# A helical minibinder against a Micrococcales head-tail adaptor protein

The starting design is an 83-residue minibinder that lays its first helix across the strands and loops of a head-tail adaptor protein from Micrococcales. Every structure and binding outcome here comes from computation rather than experiment.

Target sequence: MAGEIVVRLRDVATGVDPYGNPVETTTETAIPGAFFAPEQASRESTEVGRESVTIKPSLYFPKSWPDITARDRVRVRGREYAVDGEPADWRSPWGSSLGGLVVTLQRVEG

Starting binder: SKEKEEKLEYLKFQLMKYQDQLKFLRLDFKLQYKKALKRGKKMSEKELKRELRSIERTYHKYKNKKQKKISSTKKKIKEVENQ

Predicted complex (target, then binder):
């Protein structure tokens, strides 16, 4: 089962400036095996307008738990997304981590 | 249409996720059952049977929930494909 390669963007400390403030560099890491669900707009455009529900984009990594955290950004199909909340790890009723990682994304406003 | 294609991609994503969860559930069930048999060497036959039944009941409960989600998702895919 193939997936696509996505790029994790993570800020890492690389030193301090002359005033003692941390200096960060954005690292890019290619992560294979992702399945991507694109953003979905609600078909129920309503009179209220604010009931137009947007289903956020998601990544799924079957049988895999890549190191992606809530502070990361991800580039998928040429677009950058922020990770929205902590990635989910499906657990069995007996507590084992046997599924894979599910990552909810949100579009980054440029 | 682009909207139809994106909805199908979303639904197929959901289907794959649910199918994987069911597969992993089955694997974990087999592991738990095996572990219970090993523990059973130190318990009465009645206690072991009770533990195995509990594991089986839990498995079937969660299996049925996932099978319902899989069936529902397949139905939605078919409906969208027919639009």
């Amino acid at each position: 089962m193939a997936g696509e390669i996505v790029v994790r963007l993570r800020d890492v400390a690389t030193g301090v400036d002359p005033y003692g403030n941390p200096v960060e560099t954005t690292t890019e890491t290619a992560i294979p095996g992702a399945f991507f669900a694109p953003e979905q707009a609600s078909r129920e455009s309503t009179e209220v307008g604010r009931e137009s529900v947007t289903i956020k984009p998601s990544l799924y990594f079957p049988k895999s738990w890549p190191d992606i955290t809530a502070r990361d950004r991800v580039r998928v199909r040429g677009r950058e997304y922020a990770v929205d909340g902590e990635p989910a790890d499906w657990r069995s009723p007996w507590g084992s981590s046997l599924g894979g990682l599910v990552v909810t994304l949100q579009r980054v406003e440029g | 249409s682009k909207e139809k294609e994106e909805k199908l991609e979303y639904l197929k994503f959901q289907l794959m996720k649910y199918q994987d969860q069911l597969k992993f559930l089955r694997l974990d069930f087999k592991l738990q059952y095996k572990k219970a048999l090993k523990r059973g060497k130190k318990m009465s036959e009645k206690e072991l049977k009770r533990e195995l039944r509990s594991i089986e009941r839990t498995y079937h409960k969660y299996k049925n929930k996932k099978q319902k989600k899989i069936s529902s998702t397949k139905k939605k895919i078919k409906e969208v494909e027919n639009q």

Early in helix 1, binder Y10 and F13 cover a strand surface that includes target F35, A37 and I55. Midway along, binder D20 meets target Y60. Farther on, binder L25, D28, F29 and Q32 settle against the target loop running from W90 to L98, joined by I55, T58 and Y62 from helix 2. Each candidate modifies the parent sequence, meaning the best design so far.

## 1. K17M

Binder K17, in helix 1, only grazes target Y60 and V102. With methionine in its place, predicted affinity decreases sharply, and the change is dropped. The binder has no reliable placement, and the lysine's faint contacts do not explain so large a loss.

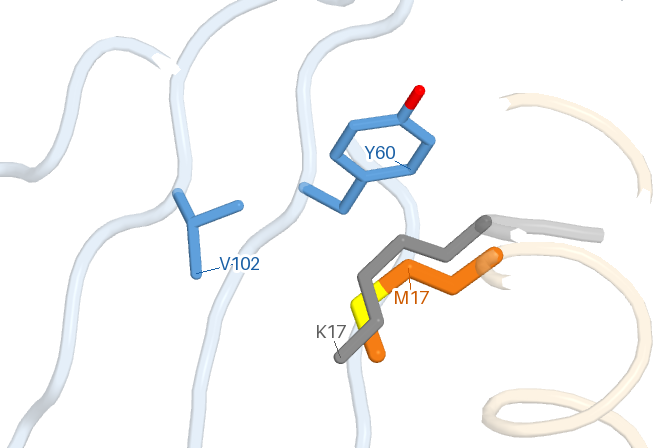
K17M beside target Y60 and V102, with the old side chain gray, the new one orange and target residues blue. Only one of the repeated predictions is pictured each time, with dashes for its possible hydrogen bonds; the text counts only contacts that most of the models share.

## 2. F24R and L25V

Two helix 1 neighbors change together: F24, which rests on target K63, L98 and G99, and L25, which lies against target W90 and P93. The candidate comes out behind in the prediction and is set aside. R24 hydrogen-bonds to the backbone of target L98 but brings a positive charge close to target K63, while V25 only brushes the loop. Repulsion, lost packing or both could be responsible.

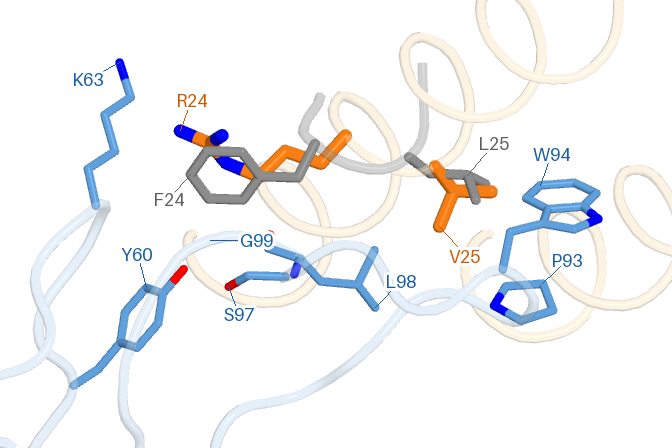
F24R and L25V among target K63, P93, W94, L98 and G99.

## 3. Y62W

In helix 2, binder Y62 sits against target P93. Tryptophan here is predicted to be helpful, and it enters the parent sequence. W62 keeps the proline contact and also reaches target W90 and S92, so the larger ring probably gains by covering more of the loop.

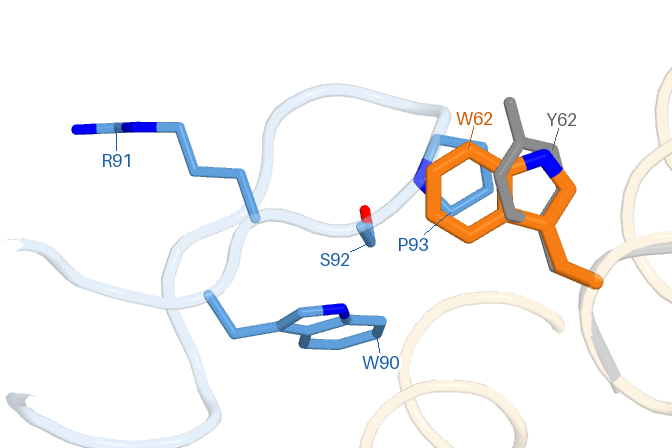
Y62W with target W90, R91, S92 and P93.

## 4. F13A and F24S

This candidate replaces two helix 1 phenylalanines. F13 spreads over target F35 to A37 and S58 to Y60, and F24 meets target K63, L98 and G99. Predicted affinity increases, and both changes carry forward. A13 touches only target A37, while S24 retains target L98 and hydrogen-bonds to the backbone of G99. Binder Y10 and L25 also gain packing. Smaller side chains may let the helix seat better, though neither change can be credited alone.

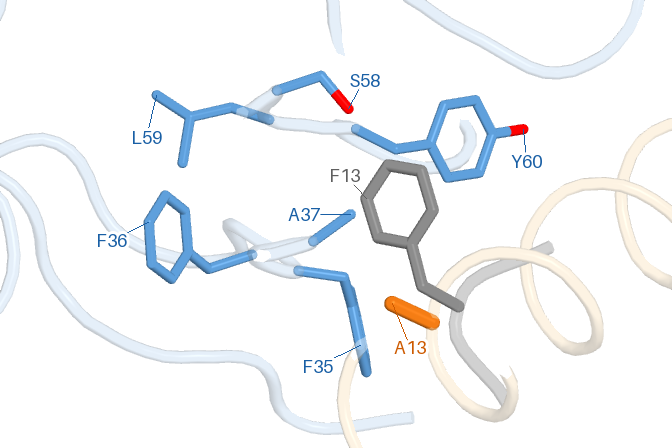
F13A against target F35, F36, A37, S58, L59 and Y60.

## 5. D28N

Binder D28, in helix 1, hydrogen-bonds to target S92 and S96 and leans on W94. Its neutral counterpart, asparagine, comes out far behind in the prediction, so aspartate stays. N28 still bonds to both serines, and contacts shift around binder Q21, S24 and L25. That hardly accounts for the size of the loss, though a charged carboxylate may be the better partner for those hydroxyls.

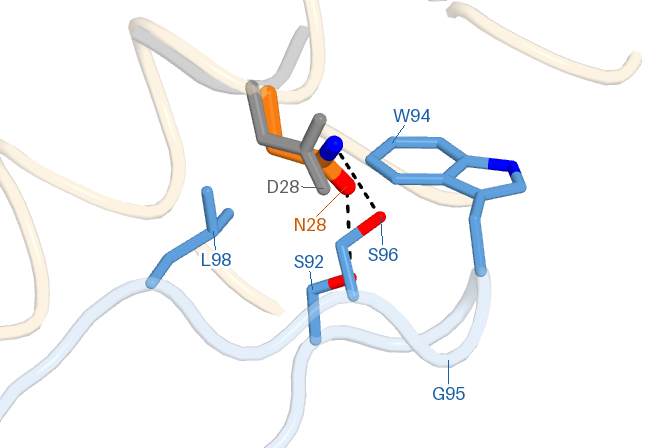
D28N beside target S92, W94, G95, S96 and L98.

## 6. Y59W

Binder Y59, in helix 2, makes only glancing contact with target W94. Enlarging it to tryptophan is predicted to be harmful, and the parent sequence keeps tyrosine. W59 does settle against target W94, but binder S24 loses its bond to target G99 and binder M16 leaves target M1. Accommodating the ring may disturb how helix 1 sits.

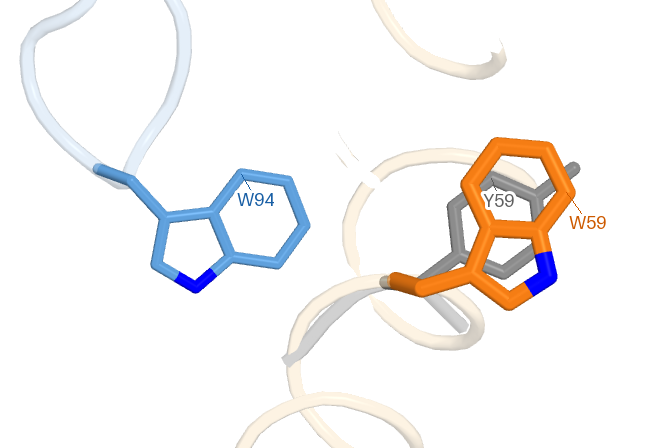
Y59W next to target W94.

## 7. L27E

Binder L27, in helix 1, has no consistent partner on the target. Glutamate leaves predicted affinity about the same and is not adopted. E27 just reaches target K63, probably too loosely for the opposite charges to matter.

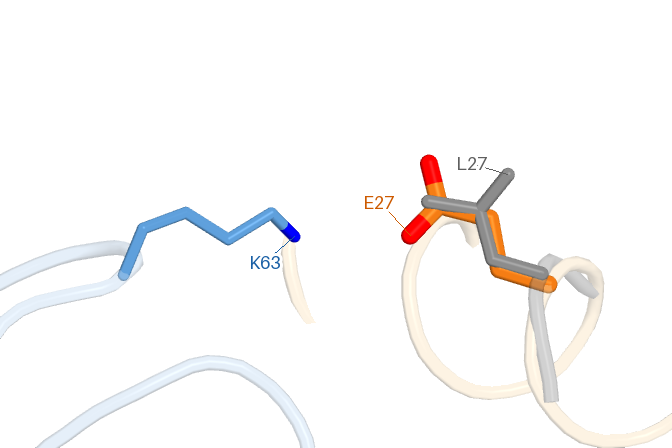
L27E near target K63.

## 8. E6Q

Near the start of helix 1, binder E6 uses its backbone to hydrogen-bond to target Q40. Glutamine is predicted to be harmless but no improvement, so the parent sequence stands. Q6 keeps that bond, rests on target P38 and bonds to the backbone of target E39. These additions at the edge of the site seem to be worth little.

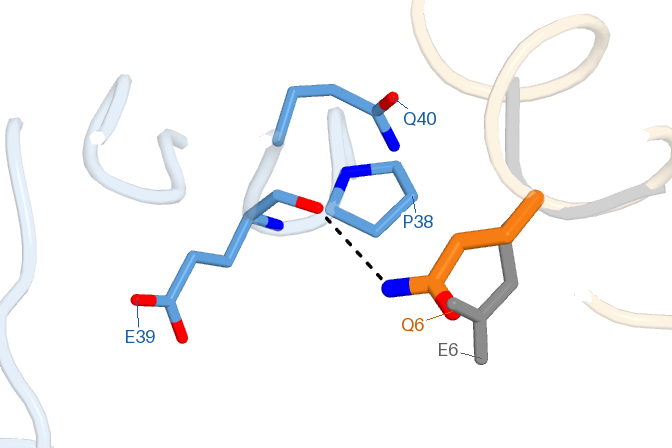
E6Q with target P38, E39 and Q40.

## 9. D20L and S24M

Two polar helix 1 residues become hydrophobic. D20 hydrogen-bonds to target Y60 and forms a salt bridge with target K63, while S24 contacts target L98 and the G99 backbone. Predicted affinity decreases steeply, and both changes are discarded. No trustworthy arrangement of the complex emerges. Lost polar pairing and added bulk at position 24 are both plausible causes, which this candidate cannot separate.

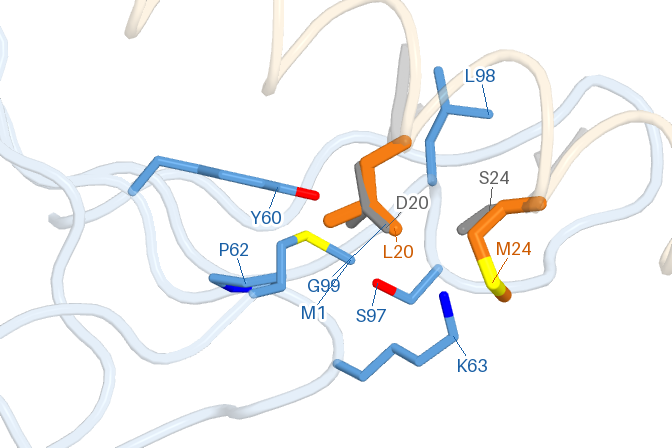
D20L and S24M laid onto the parent's pose, near target Y60, P62, K63, L98 and G99.

## 10. W62P

Binder W62, lying against target S92 and P93 in the current parent, becomes proline. In the prediction this comes out behind, and tryptophan remains. The new proline scarcely reaches target P93. Losing the broad ring is a likely cause, consistent with tryptophan's earlier advantage over tyrosine, and proline may also distort helix 2.

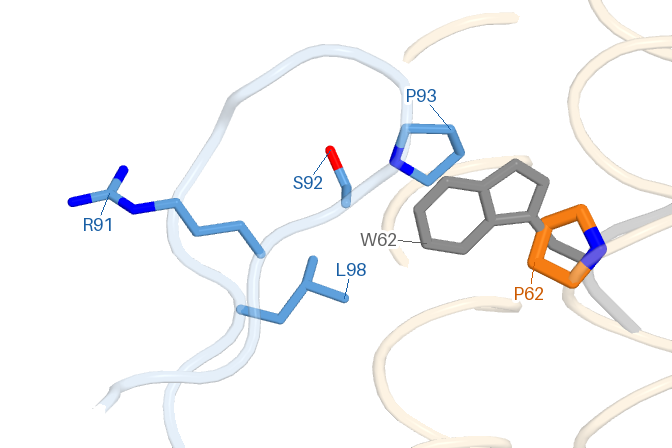
W62P beside target R91, S92, P93 and L98.

## 11. K23Q

Binder K23, in helix 1, makes no lasting target contact. With glutamine there, the candidate comes out ahead in the prediction and becomes the parent sequence. Q23 itself only skims target K63, but binder D20 gains backbone-mediated hydrogen bonding with that lysine and packing against target P62. Removing a nearby positive charge plausibly lets target K63 engage the aspartate more fully.

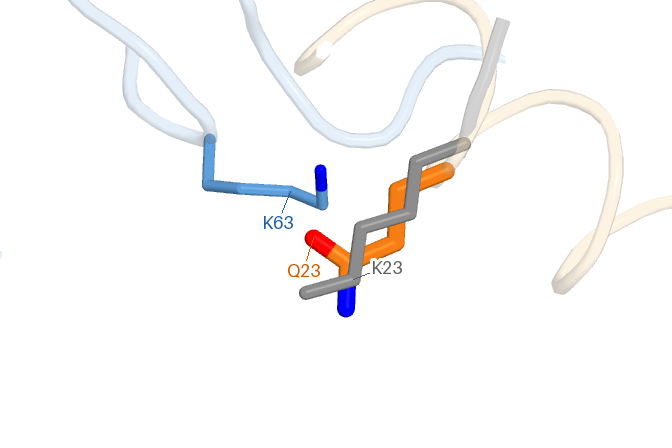
K23Q near target K63.

## 12. M16Y

In helix 1, binder M16 nestles against target F35 and P62. Predicted affinity decreases with tyrosine, so methionine is retained. Y16 has the same partners, but binder D20 loses its bond to the backbone of target K63. The rigid ring may fit less easily than a flexible chain, displacing the helix a turn away.

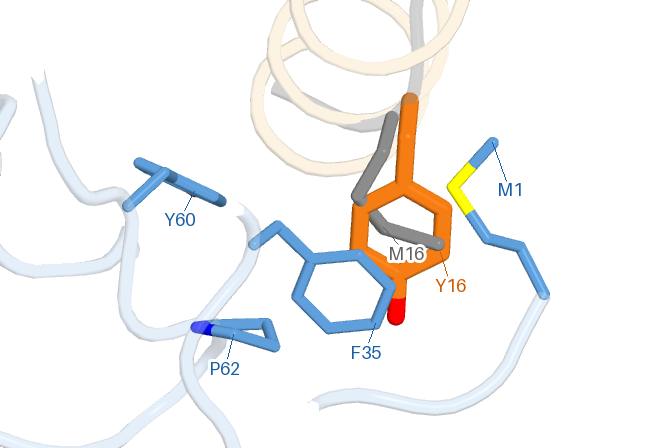
M16Y among target M1, F35, Y60 and P62.

## 13. L27R

In the present parent, binder L27 rests on target L98. Arginine is predicted to be harmful and is not kept. R27 gives up that packing and approaches target K63, while binder D20 loses a backbone hydrogen bond to the lysine. Since glutamate is tolerated here in an earlier parent, charge repulsion is the likelier explanation, in keeping with K23Q.

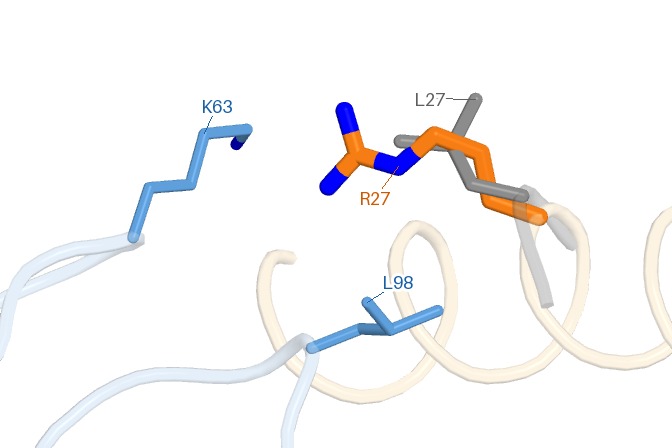
L27R with target K63 and L98.

## 14. I55M

Binder I55, in helix 2, lies against target W94. Methionine comes out about level in the prediction, leaving the parent sequence unchanged. M55 touches the tryptophan only lightly and binder D28 loses its packing there, but binder Q23 and W62 gain contacts elsewhere. These shifts may roughly cancel.

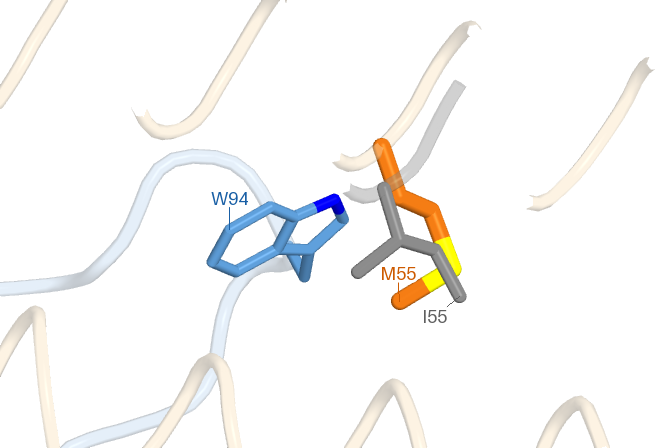
I55M next to target W94.

## 15. D20N

Binder D20 now hydrogen-bonds to target Y60, rests on target P62, and holds target K63 through a salt bridge and backbone-mediated bonds. Asparagine is predicted to be very harmful, and aspartate stays. N20 still lies against target Y60 and P62, but those polar links vanish, as does the bond from binder S24 to target K63. Because the side chain hardly changes size, the carboxylate itself appears to organize this patch.

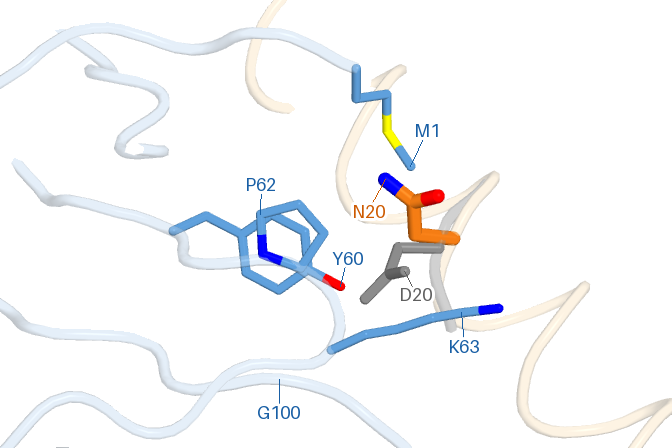
D20N among target M1, Y60, P62, K63 and G100.

## 16. Y10L and M16I

Both changes fall in helix 1, where Y10 covers target A37, Q40 and I55, and M16 meets target F35 and P62. The pair comes out far behind in the prediction and is rejected. L10 no longer reaches target I55, I16 loses target P62, and binder E6 loses its backbone bond to target Q40. Shorter side chains probably loosen this end of the helix, though the share of each change is unknown.

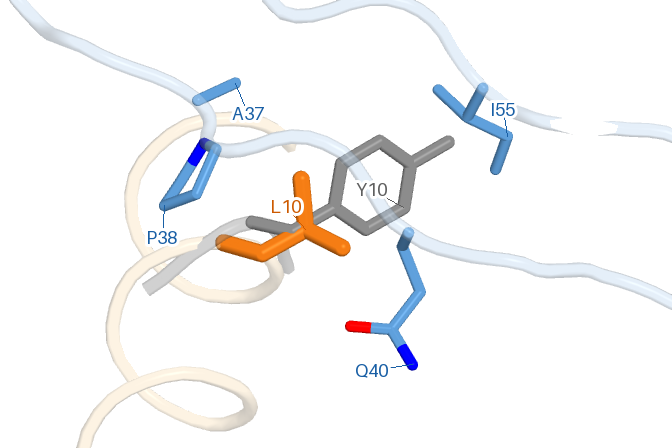
Y10L with target A37, P38, Q40 and I55.

## The resulting design and what the target favors

The best design carries F13A, K23Q, F24S and Y62W. It comes out far ahead of the start in the prediction, with a confidently modelled interface.

Final binder: SKEKEEKLEYLKAQLMKYQDQLQSLRLDFKLQYKKALKRGKKMSEKELKRELRSIERTYHKWKNKKQKKISSTKKKIKEVENQ

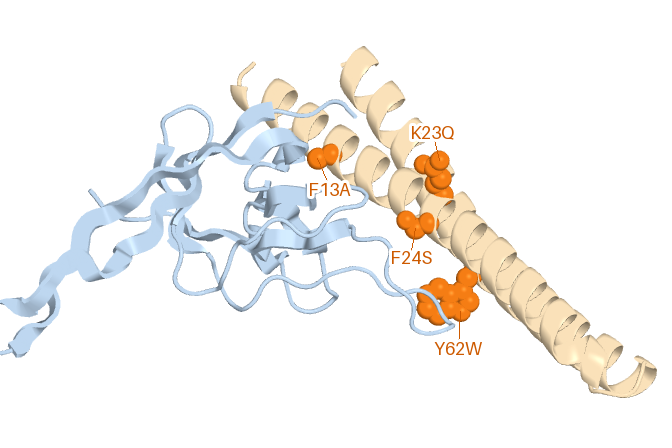
The whole final complex, with the target pale blue, the binder pale orange and side chains that differ from the start as orange spheres.

The predictions favor aspartates at binder positions 20 and 28, the first facing target Y60 and K63 and the second target S92 and S96. Even asparagine is a poor substitute at either. They also strongly prefer lysine to methionine at 17, beside target Y60, for reasons the contacts leave unclear.

Around these polar anchors, they favor nonpolar packing: tryptophan at binder 62 over target W90 and P93, with binder L25, F29 and Y59 around target W94. At the other end, binder Y10 and a flexible M16 cover the strand surface. Small residues at 13 and 24 are favored as a pair, while positions 6 and 55 tolerate the conservative changes tried.

The predictions argue against positive charge at binder 23 or 27, near target K63, and against making 20 and 24 hydrophobic together. They also disfavor proline at 62 and added ring bulk at 16 or 59, where local packing survives or grows but hydrogen bonds are lost elsewhere.